Biochemist: What surface does this minibinder cover on the putative heavy metal transporter from Gluconacetobacter diazotrophicus? Here are the sequences.

Target: MNSRARAIRNGLRHRKDGAMDAITLKIGGMTCDGCASAVQKALERTNGVSTASVSMTPAPRAAVTYDPNLATPATLCTAVQDAGYDVTV

Starting binder: SLEEMKRAVRRDVRRQGSLEPIERIRRVAERVAAQGFAHVAFLFRLLQRYRDLRRAGMPRERIERTGRAILDALDALPPRERRALERAAAQ

Predicted structure:
């Protein structure tokens, strides 16, 4: 499921896949080269995540879009923690 | 060698047998991290997390996630840090 909604043609459903949520996670412990890629991979592998984009400036963070029926802020944080990083919402 | 360490991690993720192979790698990483190698210090933290997850009996999904992070960290070691880790492992 992604942010592009096209499924109206099959019925009268007016609610679309635009039910994706977005969140920014503040990441700590990113002290080595390649850490951004590791966080991005960990998030992309998490069930329900559509996109993950990691930025290092002005401070390390991940912008995540996800299906709230499959993931929660808590499950996203756990995925980042299991990858070895500190995380807050 | 690096490849031997990776094989040990992959085997443990699949079988979850004795933690001794993982503990061996963790102890080597601890020694090298103490020399100030940042990427090995991160690897050491991951190995500690992996051990803690295993000891706590956490779901396979979390074990696999941290195991993959360890494999990725090993592959991402800068050449100088990789050589230091491999040298320490050969002692």
């Amino acid at each position: 499921m992604n942010s592009r909604a096209r499924a109206i043609r099959n019925g009268l459903r007016h609610r679309k896949d635009g039910a994706m949520d977005a969140i920014t996670l503040k990441i700590g412990g990113m002290t080595c080269d390649g850490c951004a890629s590791a966080v991005q991979k960990a998030l992309e592998r998490t069930n329900g995540v559509s996109t993950a984009s990691v930025s290092m400036t002005p401070a390390p963070r991940a912008a995540v879009t996800y299906d709230p029926n499959l993931a929660t802020p808590a499950t996203l944080c756990t995925a980042v923690q299991d990858a070895g990083y500190d995380v807050t919402v | 060698s690096l490849e031997e360490m990776k094989r040990a991690v992959r085997r443990d993720v699949r079988r979850q047998g004795s933690l001794e192979p993982i503990e061996r790698i963790r102890r080597v990483a601890e020694r090298v991290a103490a020399q100030g190698f940042a990427h090995v210090a991160f690897l050491f933290r991951l190995l500690q997390r992996y051990r803690d997850l295993r000891r706590a009996g956490m779901p396979r999904e979390r074990i696999e996630r941290t195991g993959r992070a360890i494999l990725d960290a090993l592959d991402a070691l800068p050449p100088r840090e990789r050589r230091a880790l491999e040298r320490a492992a050969a002692q």

Structural biologist: Mostly the end of a target helix, Thr78 to Ala83, and the following loop, Gly84 and Tyr85, with the target's Arg45 and Cys32 nearby. The binder's third and fourth helices face this patch. Every structure and binding outcome here is a prediction, with nothing measured.

Biochemist: What happens with binder Arg49 to Ile?

Structural biologist: It outperforms the starting design in silico. In helix 3, Arg49 lies against target Gln81 and Asp82, hydrogen bonding to the former's backbone and forming a salt bridge with the latter. Ile only grazes Gln81 and Gly84. Binder His39 also leaves target Cys32, while binder Arg45 settles against Gly84, which may offset the losses. This mutant becomes the parent, the design that further mutations build on.

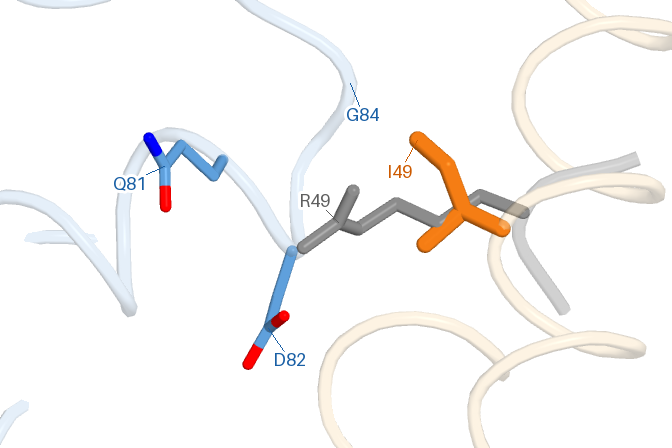
Binder Arg49 to Ile near target Gln81, Asp82 and Gly84, with the old side chain gray, the new one orange and target residues blue. The close-ups each come from a single predicted structure, whose polar contacts are dashed; a bond that most other predictions lack is treated as absent in the text.

Biochemist: How about Phe42 to His, Arg45 to Tyr, Leu46 to Thr and Arg65 to Phe in the binder?

Structural biologist: That scores far below the parent, with no reliable placement on the target. In the parent, Phe42 rests on target Gly84 and Tyr85, and Leu46 skims Asp82 to Gly84. Binder Arg45 hydrogen bonds to Gly84's backbone and pairs with Asp86, while Arg65 pairs with Asp82. Losing those charges could matter, but the mutations can't be separated.

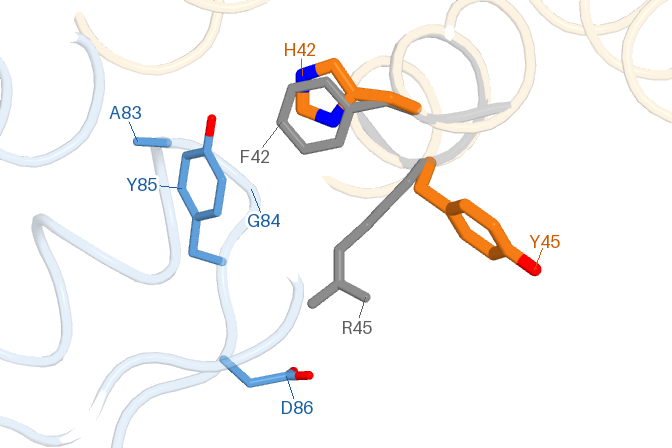
Binder Phe42 to His and Arg45 to Tyr, overlaid on the parent's pose, near target Ala83 to Asp86.

Biochemist: And binder Ala8 to Tyr, Ala38 to Asp and His39 to Gly?

Structural biologist: Much less likely to bind, by the model. None holds a steady target contact in the parent, so contacts don't explain why the docking turns uncertain. Glycine might loosen helix 3.

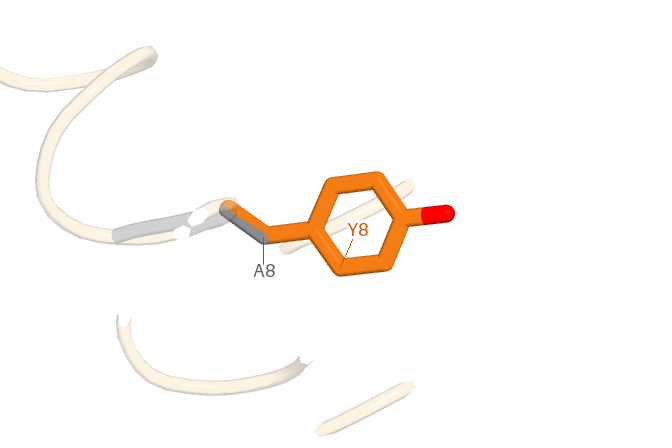
Binder Ala8 to Tyr, overlaid on the parent's pose, with no target residue nearby.

Biochemist: What does binder Asp72 to Glu do?

Structural biologist: It is computed to be strongly unfavorable. In the parent, Asp72 on helix 4 only brushes the target's Arg45, whereas the longer Glu makes a salt bridge with it. That looks helpful, so the contacts leave the drop unexplained.

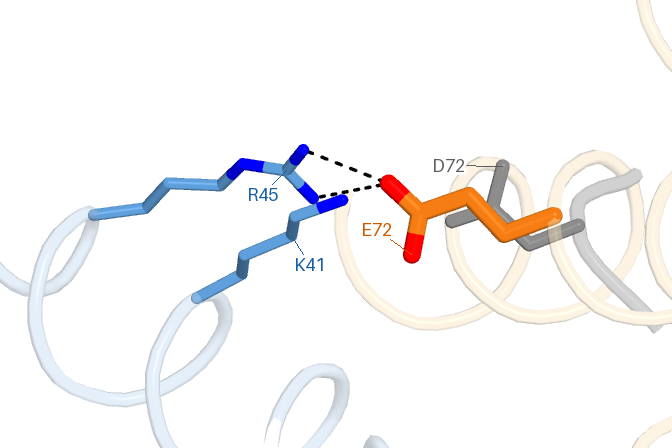
Binder Asp72 to Glu near target Lys41 and Arg45.

Biochemist: Suppose the binder takes Phe42 to Ile, Leu53 to Asn, Arg62 to His and Ala69 to Lys.

Structural biologist: It underperforms badly in silico, and its position becomes uncertain. Besides removing Phe42's ring and Leu53's light touch on target Asp82, it gives up Arg62's salt bridge to Asp82. It also puts a long, charged chain where little Ala69 meets target Ala83. Any of these could contribute.

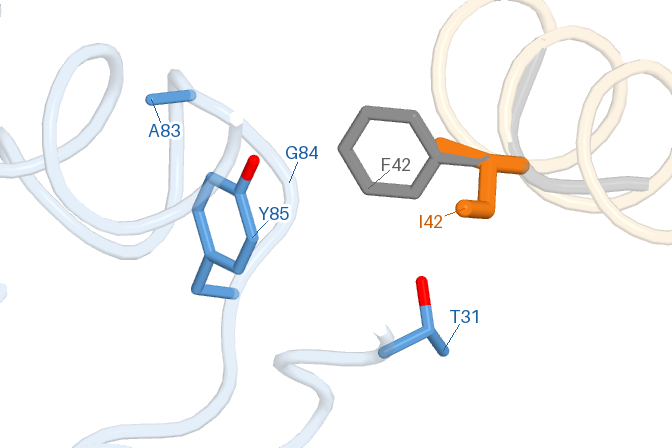
Binder Phe42 to Ile, overlaid on the parent's pose, near target Thr31, Ala83, Gly84 and Tyr85.

Biochemist: What about binder Glu20 to Arg?

Structural biologist: This mutant scores far below the parent and has no dependable binding mode. Glu20, in helix 2, has no persistent contact with the target, so the interface offers no explanation.

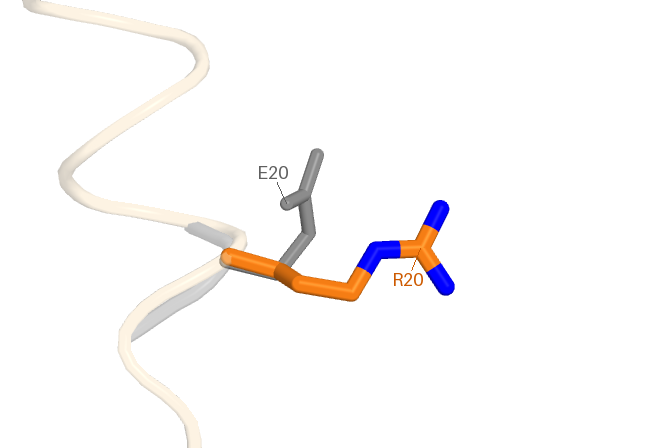
Binder Glu20 to Arg, overlaid on the parent's pose, with no target residue nearby.

Biochemist: And binder Arg62 to Thr?

Structural biologist: The model finds it far less likely to bind and cannot dock it convincingly. From helix 4, Arg62 lies along target Thr78 and forms a salt bridge with Asp82. Short, neutral Thr presumably supplies neither the reach nor the charge.

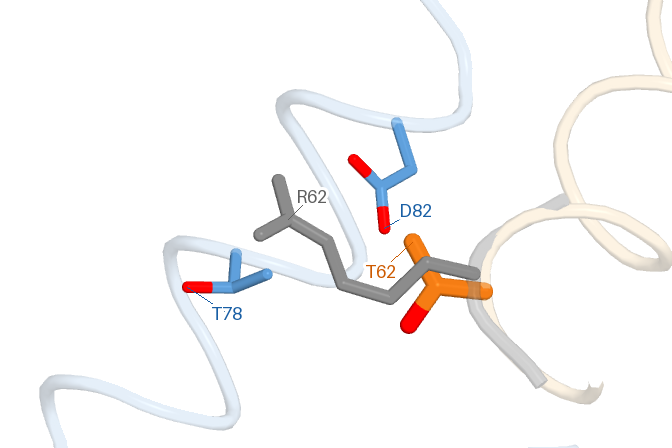
Binder Arg62 to Thr, overlaid on the parent's pose, near target Thr78 and Asp82.

Biochemist: How does the binder fare with Glu20 to Arg, Glu30 to Arg, Phe44 to His and Thr66 to Ser?

Structural biologist: It underperforms in silico. Thr66, in helix 4, hydrogen bonds to target Asp82's backbone, while Ser hardly reaches that residue. Thr's methyl group may help orient the hydroxyl. The other positions make no steady target contact before or after, but could still share the blame.

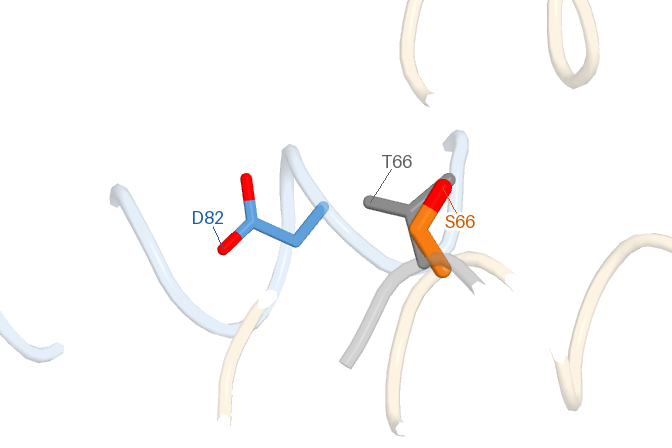
Binder Thr66 to Ser near target Asp82.

Biochemist: Take binder Arg62 to Phe, Arg65 to Tyr, Arg68 to Met and Ala69 to Trp.

Structural biologist: The set is computed to be highly unfavorable, leaving no credible complex. Met would remove the like-charge pairing of binder Arg68 with target Arg45. But Arg62 and Arg65 can no longer bridge to Asp82, and Trp may crowd the spot where Ala69 meets target Ala83.

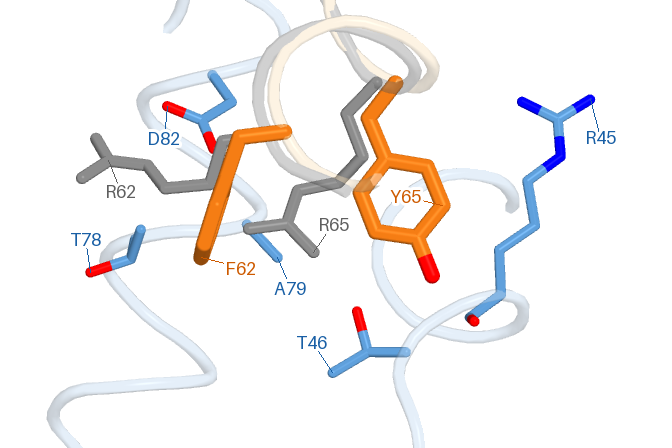
Binder Arg62 to Phe and Arg65 to Tyr, overlaid on the parent's pose, near target Thr78, Ala79 and Asp82.

Biochemist: What comes of binder Arg80 to Glu?

Structural biologist: It scores about level with the parent, which stays. Neither side chain at this helix 5 position engages the target steadily, which fits the indifference to charge.

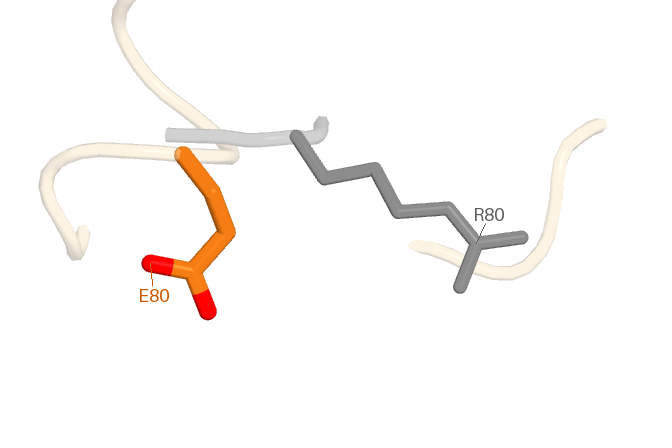
Binder Arg80 to Glu, with no target residue nearby.

Biochemist: And Phe42 to Leu, Leu46 to Phe and Leu53 to Val in the binder?

Structural biologist: Far less likely to bind, by the model, which finds no trustworthy arrangement. All remain hydrophobic, so shape may be the issue. Phe42's flat ring suits target Gly84, whose lack of a side chain exposes the backbone. Alternatively, resizing Leu46 and Leu53, which only skirt the target, could disturb the binder's own packing.

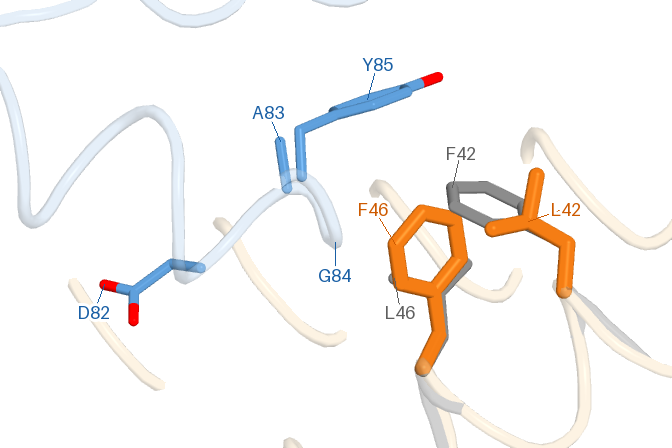
Binder Phe42 to Leu and Leu46 to Phe, overlaid on the parent's pose, near target Asp82 to Tyr85.

Biochemist: How about binder Arg62 to Tyr?

Structural biologist: It scores far below the parent, without a settled position. Tyr is large and can hydrogen bond, but cannot replace the salt bridge to target Asp82. Together with the Thr mutant, this suggests that Arg's charge and flexible reach matter here.

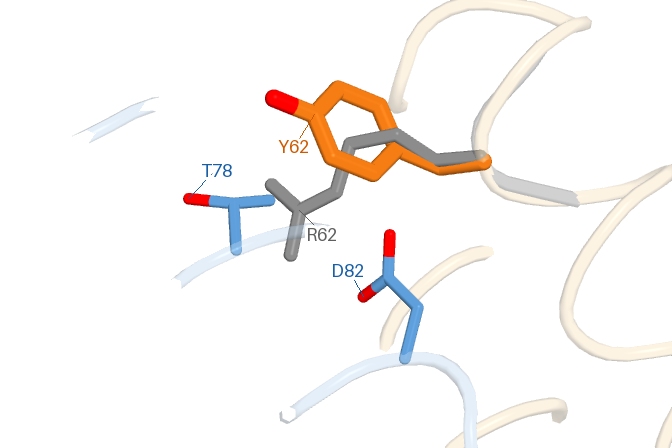
Binder Arg62 to Tyr, overlaid on the parent's pose, near target Thr78 and Asp82.

Biochemist: What if the binder has Phe42 to Lys, Arg45 to Phe, Leu46 to Ala and Arg65 to Glu?

Structural biologist: It heavily underperforms in silico, and the docking is unresolved. Phe42's ring and binder Arg45's pairing with target Asp86 are gone, and Leu46 shrinks. Where Arg65 lies against target Ala79 and attracts Asp82, Glu would probably repel that acid, though its share is unknown.

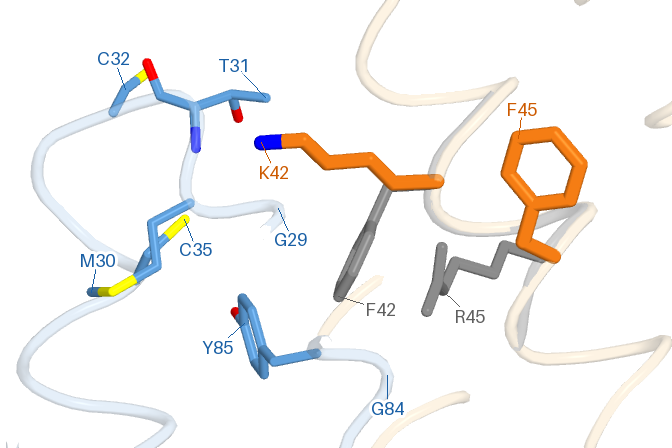
Binder Arg45 to Phe and Phe42 to Lys, overlaid on the parent's pose, near target residues including Cys32, Gly84 and Tyr85.

Biochemist: And binder Leu53 to Phe, Arg62 to Lys and Arg65 to Phe?

Structural biologist: That combination is computed to be very unfavorable, with no clear placement. Lys keeps a positive charge near target Asp82, but Arg65's salt bridge is removed and Phe53 adds bulk beside it. Whether Lys62 alone would serve remains open.

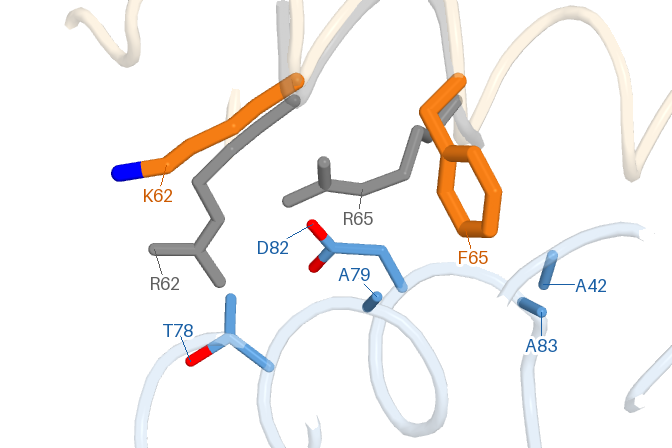
Binder Arg62 to Lys and Arg65 to Phe, overlaid on the parent's pose, near target Thr78, Ala79, Asp82 and Ala83.

Biochemist: What about Phe44 to His, Arg45 to Lys, Ile49 to Lys and Asp72 to Glu in the binder?

Structural biologist: This mutant is more likely to bind, by the model, and becomes the parent. Lys49 lies against target Gln81 and Asp82, a fuller contact than Ile made. Lys45 keeps the hydrogen bond to Gly84's backbone, though the Asp86 salt bridge goes. Position 44 stays off the interface, and Glu72 pairs with target Arg45. Since Glu72 alone fares badly, its effect seems to depend on context, and no single mutation earns the credit.

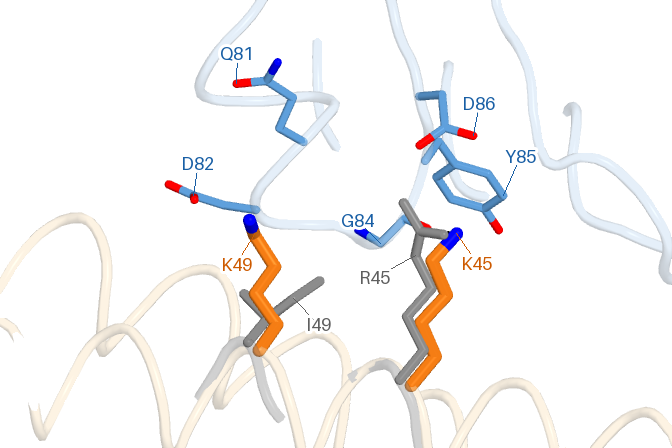
Binder Arg45 to Lys and Ile49 to Lys near target Gln81, Asp82, Gly84 and Asp86.

Biochemist: And binder Glu4 to Arg, Glu20 to Arg and Met58 to Ala?

Structural biologist: It outperforms the parent in silico and takes its place. These sites, in helix 1, helix 2 and a loop, have no steady target contacts before or after, so the cause is unclear. Added positive charge might suit the acidic patch, but Glu20 to Arg alone does poorly in the earlier parent.

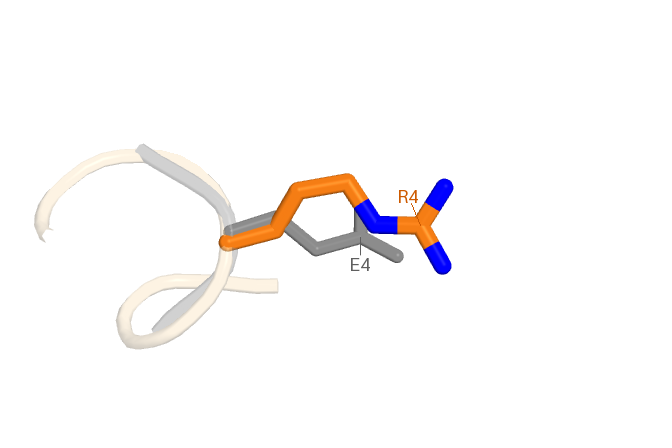
Binder Glu4 to Arg, with no target residue nearby.

Biochemist: What does binder Thr66 to Tyr do?

Structural biologist: It scores far below the parent and cannot be placed with confidence. Tyr's hydroxyl sits at the end of a bulky ring, probably too far out to replace Thr's hydrogen bond to target Asp82's backbone. With the Ser mutant, that hints at a close fit.

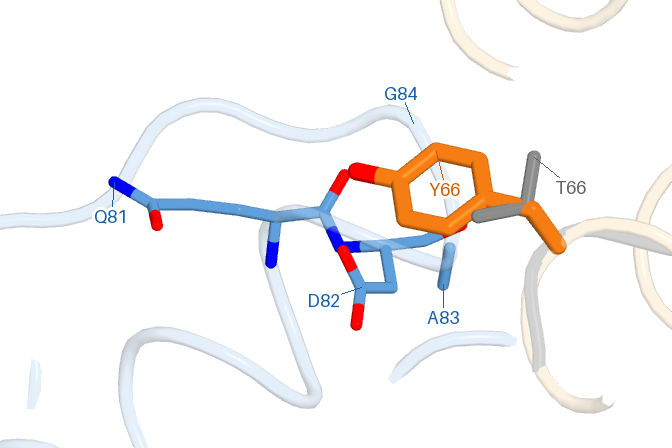
Binder Thr66 to Tyr, overlaid on the parent's pose, near target Gln81 to Gly84.

Biochemist: How about binder Phe42 to Tyr, Lys45 to Tyr, Lys49 to Phe and Glu72 to Gln?

Structural biologist: By the model, it is much less likely to bind, and no convincing complex emerges. Rings replace the flexible lysines that meet target Gly84, Gln81 and Asp82, Phe42 gains a hydroxyl, and neutral Gln cannot form a salt bridge with target Arg45. Crowding and lost charge are both plausible.

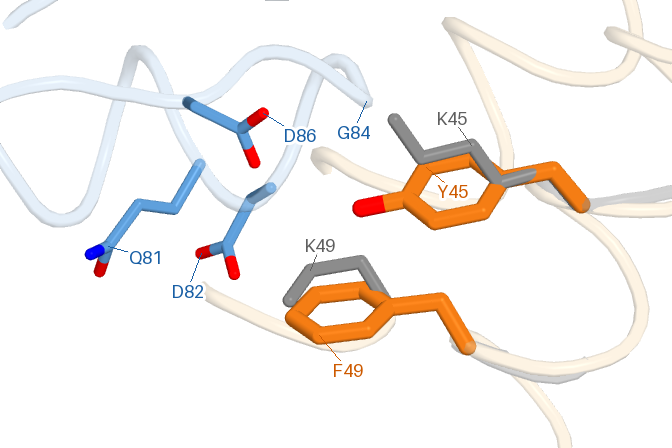
Binder Lys45 to Tyr and Lys49 to Phe, overlaid on the parent's pose, near target Gln81, Asp82, Gly84 and Asp86.

Biochemist: Which design comes out best overall?

Structural biologist: The one with Arg4, Arg20, His44, Lys45, Lys49, Ala58 and Glu72. It scores far above the start, with a confidently predicted interface.

Its sequence: SLERMKRAVRRDVRRQGSLRPIERIRRVAERVAAQGFAHVAFLHKLLQKYRDLRRAGAPRERIERTGRAILEALDALPPRERRALERAAAQ

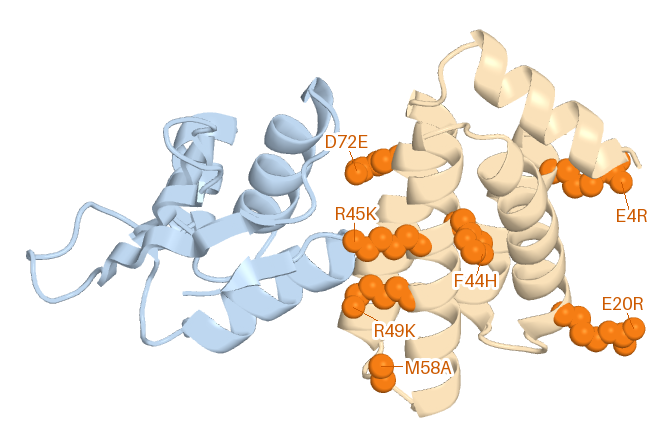
The whole final complex, target pale blue and binder pale orange, with side chains that differ from the start as orange spheres.

Biochemist: So what does this target want from a binder?

Structural biologist: The predictions favor surrounding target Asp82 with long, positive side chains at binder positions 62 and 65, plus a compact Thr66 hydrogen bonding to its backbone. Single mutations support Arg62 and Thr66 most directly. The best design also keeps Phe42 on target Gly84 and Tyr85 and small Ala69 against Ala83, though these change only in combinations. Lys45 reaches Gly84's backbone, Lys49 covers Gln81 and Asp82, and Glu72 meets target Arg45, a trio favored as part of a group.

The predictions disfavor stripping the positive charges at 62 and 65 or putting bulky rings along helix 4's contact face. Avoid counting on a salt bridge by itself, too: removing the one at 49 is computed to help, while adding the one at 72 alone is computed to hurt.